The target is a DUF4440 domain-containing protein from Enterobacteriaceae.

Target sequence: MSAYFDEVIDAHVVIENWLGRKEGSAAALMARFTHDFTLLTTGGICLDQPKVSDFFQQAGGSRAGLKIAIDSLTELARWHDGAAVLYRETQTLPGQAPTVRWSTVVFRLEGERILWRHLQETWQG

Starting nanobody, numbered sequentially along the chain: QVQLQESGGGLVQAGGSLRLSCAASERLSSFLAVGWFRQAPGREREFLAQIYGRGDSTYYAESVKDRTTISRDNAKNTVYLEMNNLNADDTGIYFCAARTRGDSFGPPPYDYWGQGTQVTVSS

Structure prediction before any mutation:
């Protein structure tokens, strides 16, 4: 399994813990992102790194019981200091049906650190 | 404005079946998903089944999955719930509800709800 795949999985464990149990910190989560990170959301809204940081700072514990499962990891491209990875994300809250999204992340490699440069997400369906 | 209207409730004999309809005022593909819930008197609302507005993905609550089918007819903008082998515990108000395709960092809520249709199971 590539280190880029490991980062997708590890970041979502951190997100699940933060959103679901308020474990960890928003600062530790945001340290995984480049200063010029951008996110194109499932609703078609483009957010910059400060706006994503604001969301995570407000959202700790807001999804009690959240479970996140990652599958269908595919390396779309790799270059000397980055990669693009496709993956599927299933999210479930207690008492509700799961929802599924597909995501493409562009990573930047800085030394040995794998950082999120861009993320685009689309609802499955 | 989005409207959901349930129909098909009524009195049903134990061991019988129900088939409920949820008519939407908009195309089903405009929603991420449509689900069915029920609420017995004095109890919390219970999730039963969900179908995506696009594609064929379905999901069922474990407690009812062996006797329940959710389906849709896109031409009629209608979602159906069929449940077999009914018993007294199935008595309650049945609601359909829709989740939007909008932006969400977590699972989107069910924002639109029908008024509900009463199902009463007698012996």
């Amino acid at each position: 399994m590539s280190a880029y795949f490991d980062e997708v999985i590890d970041a979502h464990v951190v997100i699940e813990n933060w959103l679901g149990r308020k474990e960890g910190s928003a600062a530790a989560l945001m340290a995984r992102f480049t200063h010029d990170f951008t996110l194109l959301t499932t609703g078609g809204i483009c957010l910059d790194q400060p706006k994503v940081s604001d969301f995570f700072q407000q959202a700790g514990g807001s999804r009690a019981g959240l479970k996140i499962a990652i599958d269908s990891l595919t390396e779309l491209a790799r270059w000397h200091d980055g990669a693009a990875v496709l993956y599927r994300e299933t999210q479930t809250l207690p008492g509700q049906a799961p929802t599924v999204r597909w995501s493409t992340v562009v990573f930047r490699l800085e030394g040995e650190r794998i950082l999120w440069r861009h993320l685009q997400e689309t609802w499955q369906g | 404005q989005v409207q959901l209207q349930e129909s098909g409730g009524g009195l049903v004999q134990a061991g019988g079946s129900l088939r409920l309809s949820c008519a939407a005022s908009e195309r089903l593909s405009s929603f991420l998903a449509v689900g069915w819930f029920r609420q017995a008197p004095g109890r919390e609302r219970e999730f039963l089944a969900q179908i995506y507005g696009r594609g064929d993905s379905t999901y069922y609550a474990e407690s009812v999955k062996d006797r329940t089918t959710i389906s849709r007819d896109n031409a009629k903008n209608t979602v159906y719930l069929e449940m077999n082998n009914l018993n007294a515990d199935d008595t309650g108000i049945y609601f359909c509800a829709a989740r939007t395709r909008g932006d969400s960092f977590g699972p989107p809520p069910y924002d639109y709800w029908g008024q509900g249709t009463q199902v009463t199971v007698s012996s």

Every structure described here, and every gain, loss or lack of change in binding, is computed rather than measured.

## Step 1: Arg99, Asp103 and Gly106

Does replacing the binder's Arg99 with Phe, Asp103 with Asn and Gly106 with Glu hurt binding?

Prediction: Yes, severely, and no reliable complex emerges. In the starting design, Arg99 hydrogen-bonds to the target's Gln96 and Ala97 backbone, which a Phe side chain cannot do. Asp103 bonds to target Thr41, and the Gly106 backbone to target Arg101. Any of these CDR3 replacements could be responsible.

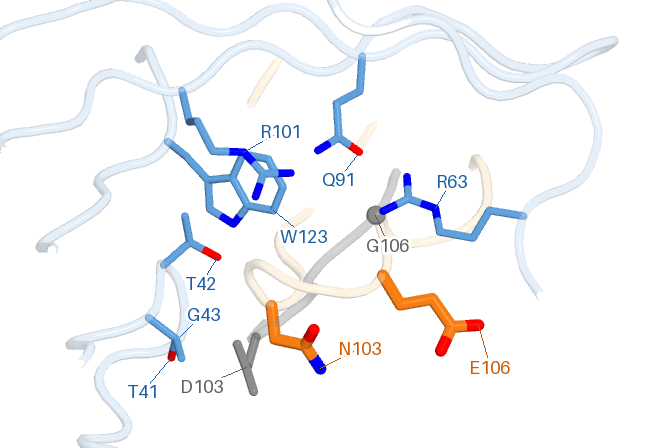
Asp103 to Asn and Gly106 to Glu near target Thr41, Arg63 and Arg101, with old side chains in gray, new ones in orange and target residues in blue. These views use one predicted model apiece and draw its polar contacts as dashes; the text goes by what most predictions agree on, which may be fewer bonds.

## Step 2: Arg54, Arg99 and Asp103

Does the variant with Arg54 to Asp, Arg99 to Lys and Asp103 to Leu bind less well than the best design so far?

Prediction: Yes, far less well, with no dependable pose. Arg54 in CDR2 originally rests against target Gly125. Lys99 keeps the positive charge but lacks arginine's spread of hydrogen-bond donors, while the Leu103 side chain cannot bond to target Thr41. Their separate effects are unknown.

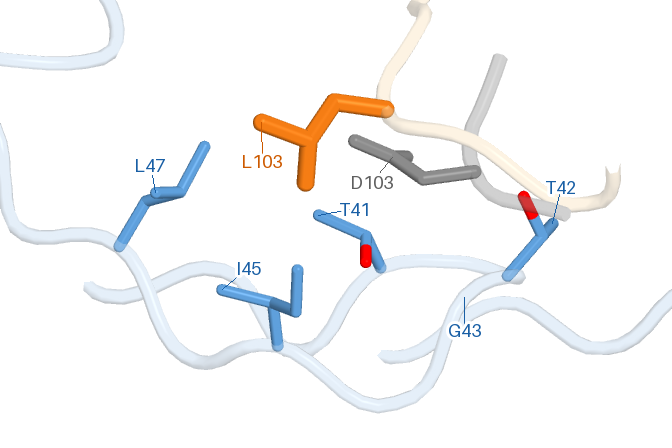
Asp103 to Leu near target Thr41, Thr42 and Gly43.

## Step 3: Gly102 and Pro107

Do Gly102 to Asn and Pro107 to Glu weaken or strengthen the association?

Prediction: They weaken it greatly, leaving the binder's position uncertain. The Gly102 backbone originally bonds to target Trp123, and Pro107 nestles against target Leu66, Gln91 and Leu93. A flexible, charged Glu probably suits that largely nonpolar patch poorly, though Asn102 may contribute.

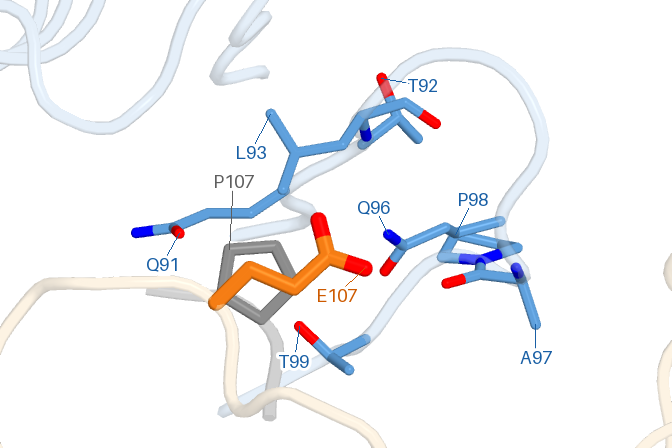
Pro107 to Glu near target Gln91 and Leu93.

## Step 4: Tyr59, Arg101 and Phe105

Does changing the binder's Tyr59 to Trp, Arg101 to Lys and Phe105 to His hurt binding?

Prediction: Yes, badly, and no trustworthy pose results. Tyr59 in CDR2 normally lies against target Ala97 and Pro98, and the binder's Arg101 bonds through its backbone to target Trp123. Phe105 meets target Leu39, Leu47 and Phe55, an oily cluster where the more polar His may be unwelcome.

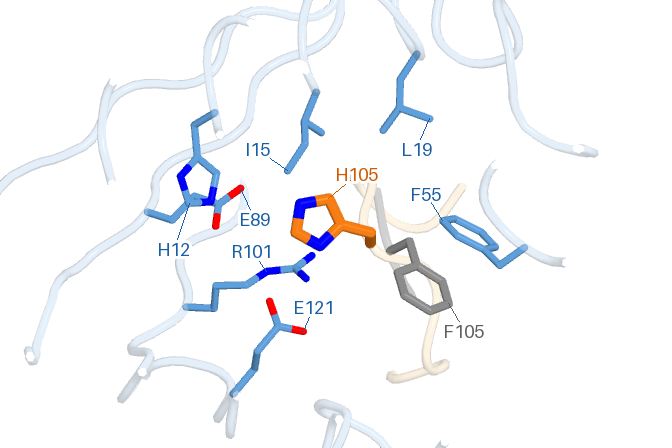
Phe105 to His near target Leu19, Phe55 and Arg101.

## Step 5: Gly102, Ser104 and Gly106

Does the variant with Gly102 to Leu, Ser104 to Ala and Gly106 to Thr bind less well?

Prediction: Yes, less well. Leu102 touches target Gly43 but loses the backbone bond to Trp123. Ser104 bonds through its backbone to target Thr42 and Arg101, whereas Ala104 only grazes the surface. Thr106 adds a bond to target Arg63, but Asp103 loses its bond to target Thr41. The lost bonds may outweigh the gains.

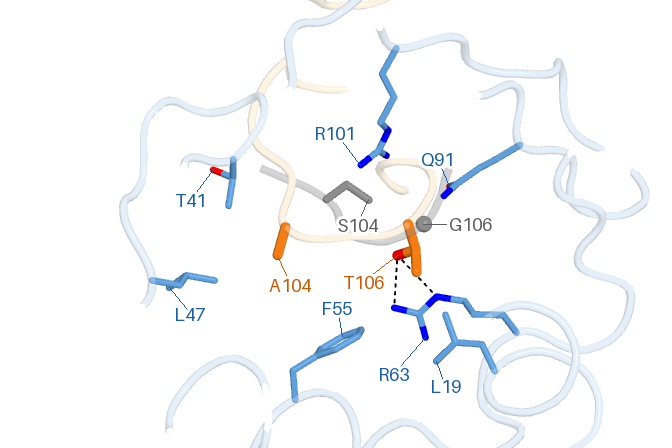
Gly106 to Thr and Ser104 to Ala near target Thr41, Arg63 and Arg101.

## Step 6: Arg101 and Ser104

Do the binder replacements Arg101 to Glu and Ser104 to Gly weaken or strengthen the association?

Prediction: They do neither. Glu101 still hydrogen-bonds to target Trp123. Gly104 keeps the backbone bond to target Arg101 but loses contact with Thr42 and Trp123. The binder's Asp103 trades target Thr41 for a salt bridge with Arg63, which may compensate. The starting design remains the best so far.

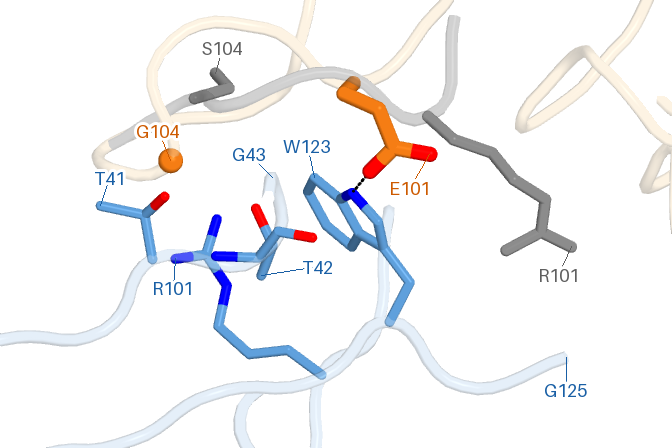
Ser104 to Gly and Arg101 to Glu near target Thr42, Arg101 and Trp123.

## Step 7: Tyr59 and Pro107

Do Tyr59 to Trp and Pro107 to Tyr hurt binding?

Prediction: Yes, greatly, and the complex cannot be placed with confidence. Both replacements add bulk where the originals already touch the target, Tyr59 at Ala97 and Pro98, and Pro107 at Leu66, Gln91 and Leu93. Crowding is plausible, as is the loss of proline's constraint on the loop.

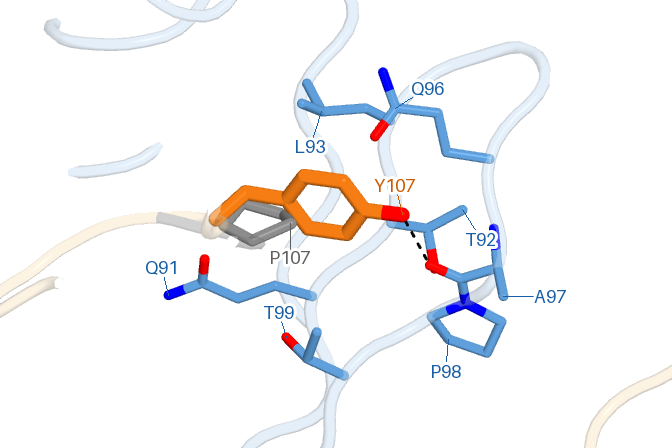
Pro107 to Tyr near target Gln91, Leu93 and Gln96.

## Step 8: Tyr52, Gly102 and Phe105

Does the variant with Tyr52 to Trp, Gly102 to Trp and Phe105 to Met bind less well?

Prediction: No, it binds better, and all three replacements are carried forward. Trp102 keeps the backbone bond to target Trp123, packs against that residue and adds a backbone bond to Thr42. Met105 retains target Leu39 and Phe55, exchanges Leu47 for Phe56 and gains a backbone bond to target Arg101. Its flexible, nonpolar chain may adapt well to this cluster.

In CDR2, Trp52 gives up tyrosine's bond to the target's Val100 backbone and only brushes Pro98 and Gln124. The contacts hint that CDR3 supplies the gain, but no replacement is tested alone.

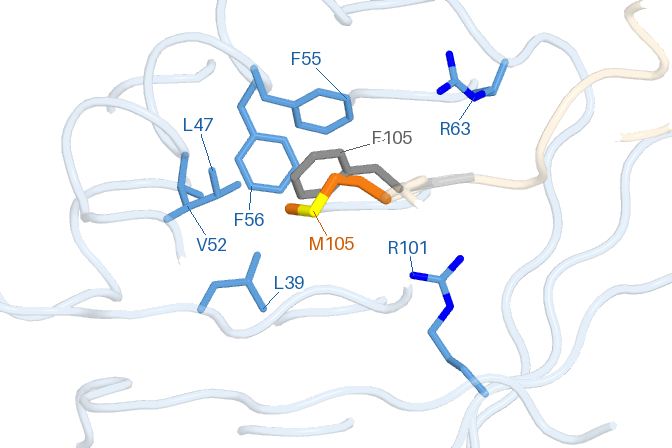
Phe105 to Met near target Leu39, Phe55 and Phe56.

## Step 9: Ser104 and Gly106

Do Ser104 to Met and Gly106 to Ala weaken or strengthen the association?

Prediction: They weaken it. Met104 loses the backbone bond to target Thr42, and Ala106 touches target Arg63 but no longer bonds to target Arg101. Neighboring Asp103 and Met105 also shed contacts, suggesting that the loop sits less snugly.

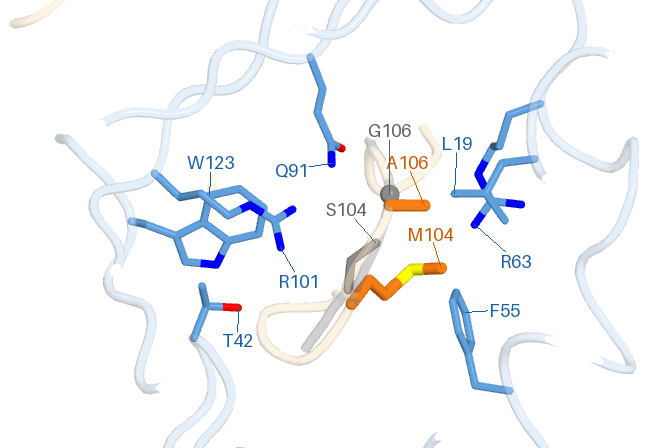
Ser104 to Met and Gly106 to Ala near target Thr42, Arg63 and Arg101.

## Step 10: Gly106 and Asp111

Do Gly106 to Phe and Asp111 to Phe hurt binding?

Prediction: No, they help, and both join the best design so far. Phe106 exchanges glycine's backbone bond to target Arg101 for packing against Leu19 and Phe55. Its ring reaches a hydrophobic patch that the smaller Thr and Ala do not, which may outweigh the loss of Trp102's backbone bonds. Position 111 has no lasting target contact before or after, although an indirect effect is possible.

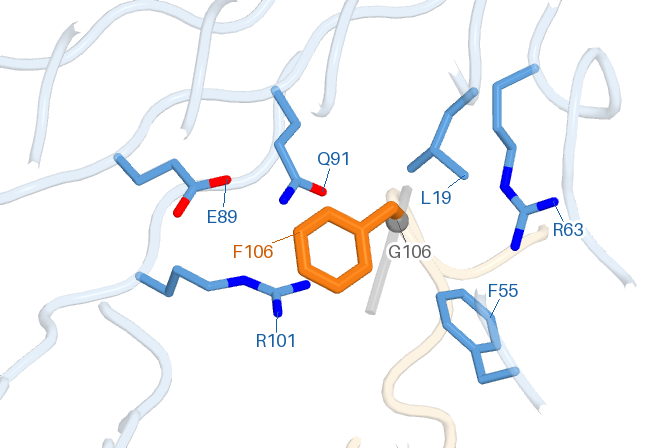
Gly106 to Phe near target Leu19 and Phe55.

## Step 11: Arg54 and Pro107

Does the variant with Arg54 to Phe and Pro107 to Ala bind less well than the best design so far?

Prediction: Yes, far less well, and the binder shifts. Phe54 only skims target Gly125. Ala107 leaves the target's Leu66, Gln91 and Leu93 for its Arg63 and Arg101. Despite some new packing, Phe106 loses target Leu19 and Pro108 loses target Trp123. Proline's rigid ring may be what holds these neighbors in place.

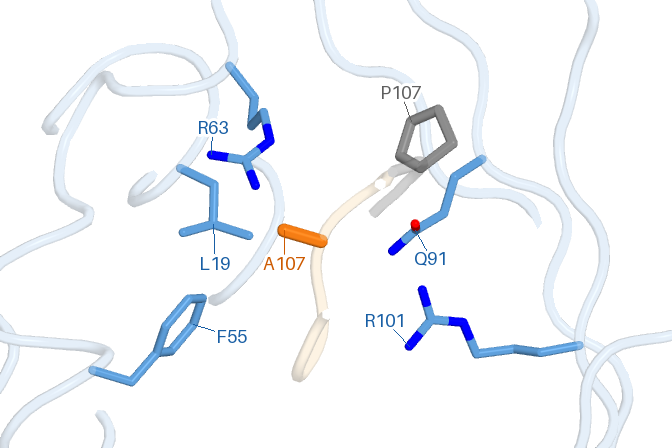
Pro107 to Ala near target Arg63, Gln91 and Arg101, with the old binder laid onto the new pose.

## Step 12: Arg54, Tyr59 and Tyr110

Do Arg54 to Trp, Tyr59 to His and Tyr110 to Val weaken or strengthen the association?

Prediction: They weaken it sharply, and no credible pose remains. In the best design so far, Arg54 touches target Gly125, Tyr59 covers Ala97 and Pro98, and Tyr110 in CDR3 lies against Gln96 while bonding to the Ala97 backbone. Shrinking both tyrosines may loosen the hold on this target loop.

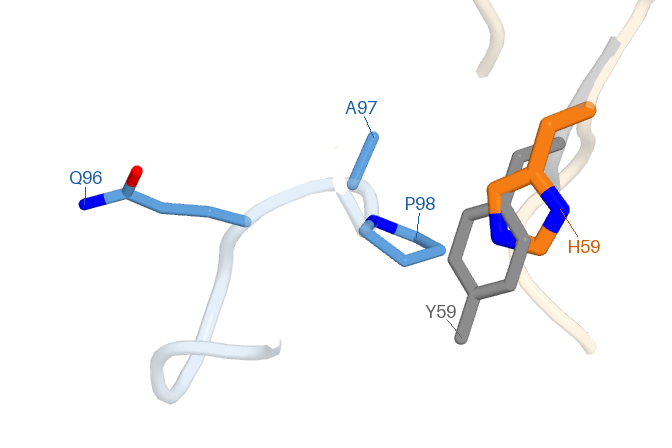
Tyr59 to His near target Gln96, Ala97 and Pro98.

## Step 13: Tyr59, Pro107 and Pro108

Do Tyr59 to Ala, Pro107 to Lys and Pro108 to Phe hurt binding?

Prediction: Yes, severely, with no well-defined complex. Ala59 lacks the ring that covers target Ala97 and Pro98, and Lys107 brings charge to the site by target Leu66 and Leu93. Pro108 normally sits against target Thr99 and Trp123. Removing both prolines probably also slackens CDR3.

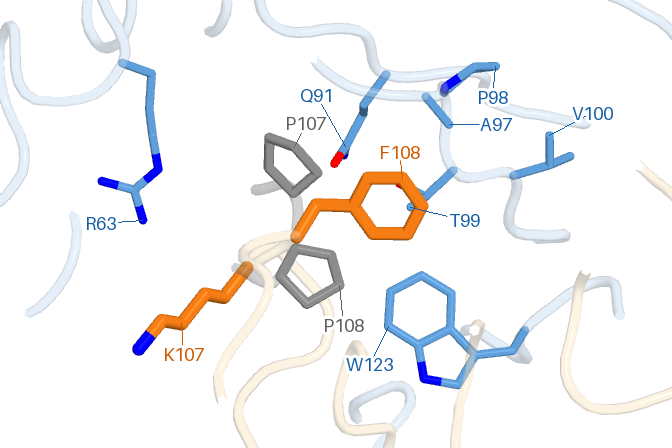
Pro107 to Lys and Pro108 to Phe near target Gln91, Thr99 and Trp123, with the variant laid onto the earlier design's pose.

## Step 14: Leu32 and Met105

Does the variant with Leu32 to Trp and Met105 to Glu bind less well?

Prediction: Yes, far less well, and its placement is unresolved. Leu32 in CDR1 fits against target Thr99 and Trp123, where Trp may be too large. Met105 by now packs only on target Phe55, and Glu would put a charge beside that nonpolar ring. Either could explain the loss.

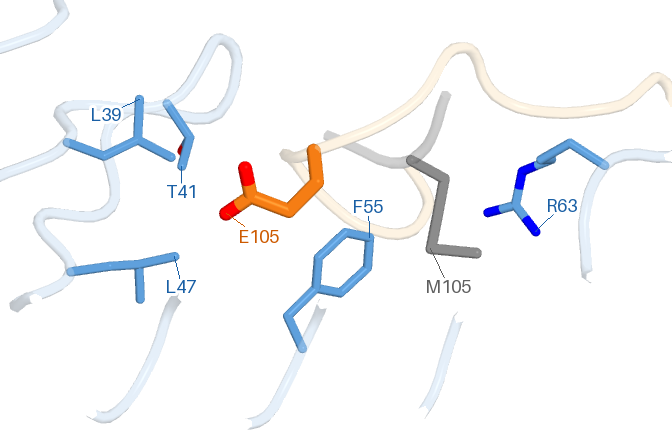
Met105 to Glu near target Leu39, Leu47 and Phe55.

## Step 15: Arg101 and Tyr110

Do the binder replacements Arg101 to Gln and Tyr110 to His weaken or strengthen the association?

Prediction: They weaken it greatly, and the pose moves. Gln101 keeps arginine's contacts with target Trp123 but loses its bond to the Gly125 backbone. His110 holds neither Gln96 nor Ala97 on the target. Since Glu101 is tolerated in step 6, albeit in a different design, losing the tyrosine is the likelier cause.

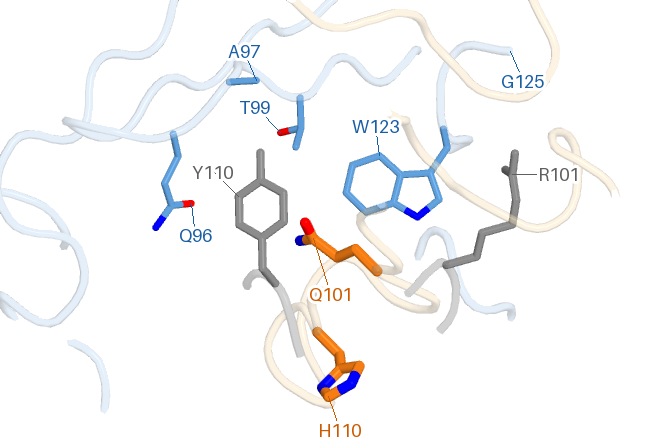
Arg101 to Gln and Tyr110 to His near target Gln96, Ala97, Trp123 and Gly125.

## Step 16: Met105 and Tyr110

Do Met105 to Leu and Tyr110 to Leu hurt binding?

Prediction: Yes, greatly. Leu105 keeps target Phe55 and adds Leu39, but Leu110 makes no stable contact. The binder's Arg99 also loses its bonds to target Gln96 and Ala97, and Phe106 loses target Leu19. This suggests that Tyr110 both grips the target loop and steadies Arg99, though Leu105 may share the blame.

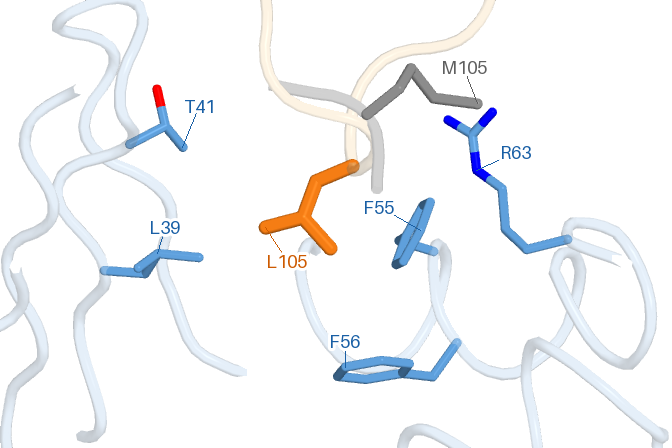
Met105 to Leu near target Leu39, Phe55 and Phe56.

## What the predictions favor

The best design overall comes from step 10 and carries Tyr52 to Trp, Gly102 to Trp, Phe105 to Met, Gly106 to Phe and Asp111 to Phe. It is predicted to bind far better than the starting nanobody, with moderate confidence in the modelled interface.

Final sequence: QVQLQESGGGLVQAGGSLRLSCAASERLSSFLAVGWFRQAPGREREFLAQIWGRGDSTYYAESVKDRTTISRDNAKNTVYLEMNNLNADDTGIYFCAARTRWDSMFPPPYFYWGQGTQVTVSS

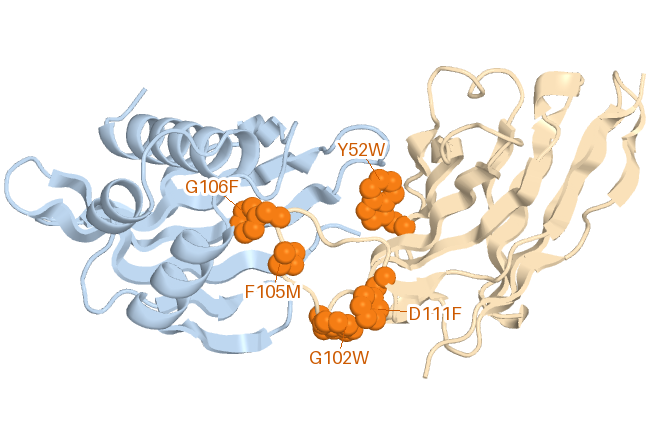
The final complex, with the target in pale blue, the binder in pale orange and side chains that differ from the start as orange spheres.

Because replacements always come in groups, the preferences at individual positions are inferences. The predictions favor a nonpolar CDR3 tip, with Met105 on target Phe55 and an aromatic Phe106 on Leu19 and Phe55. Next come compact, rigid prolines: Pro107 against target Leu66, Gln91 and Leu93, and Pro108, alongside Leu32, against target Thr99 and Trp123.

The target loop from Gln96 to Pro98 appears to want hydrogen-bond donors at binder positions 99 and 110, supplied by Arg and Tyr, and packing from Phe47, Gln50, Trp52 and Tyr59. The binder's Arg54 and Arg101 hold the target's end around Trp123 and Gly125. Trp102 and Phe111 are retained without steady target contacts in the final model, so their value is unclear.

The predictions argue against polar or charged residues at binder position 105, and against Thr, Ala or Glu at 106. Above all, they disfavor replacing Tyr59, Arg99, Pro107 or Tyr110, since every variant that does so is computed to bind far worse.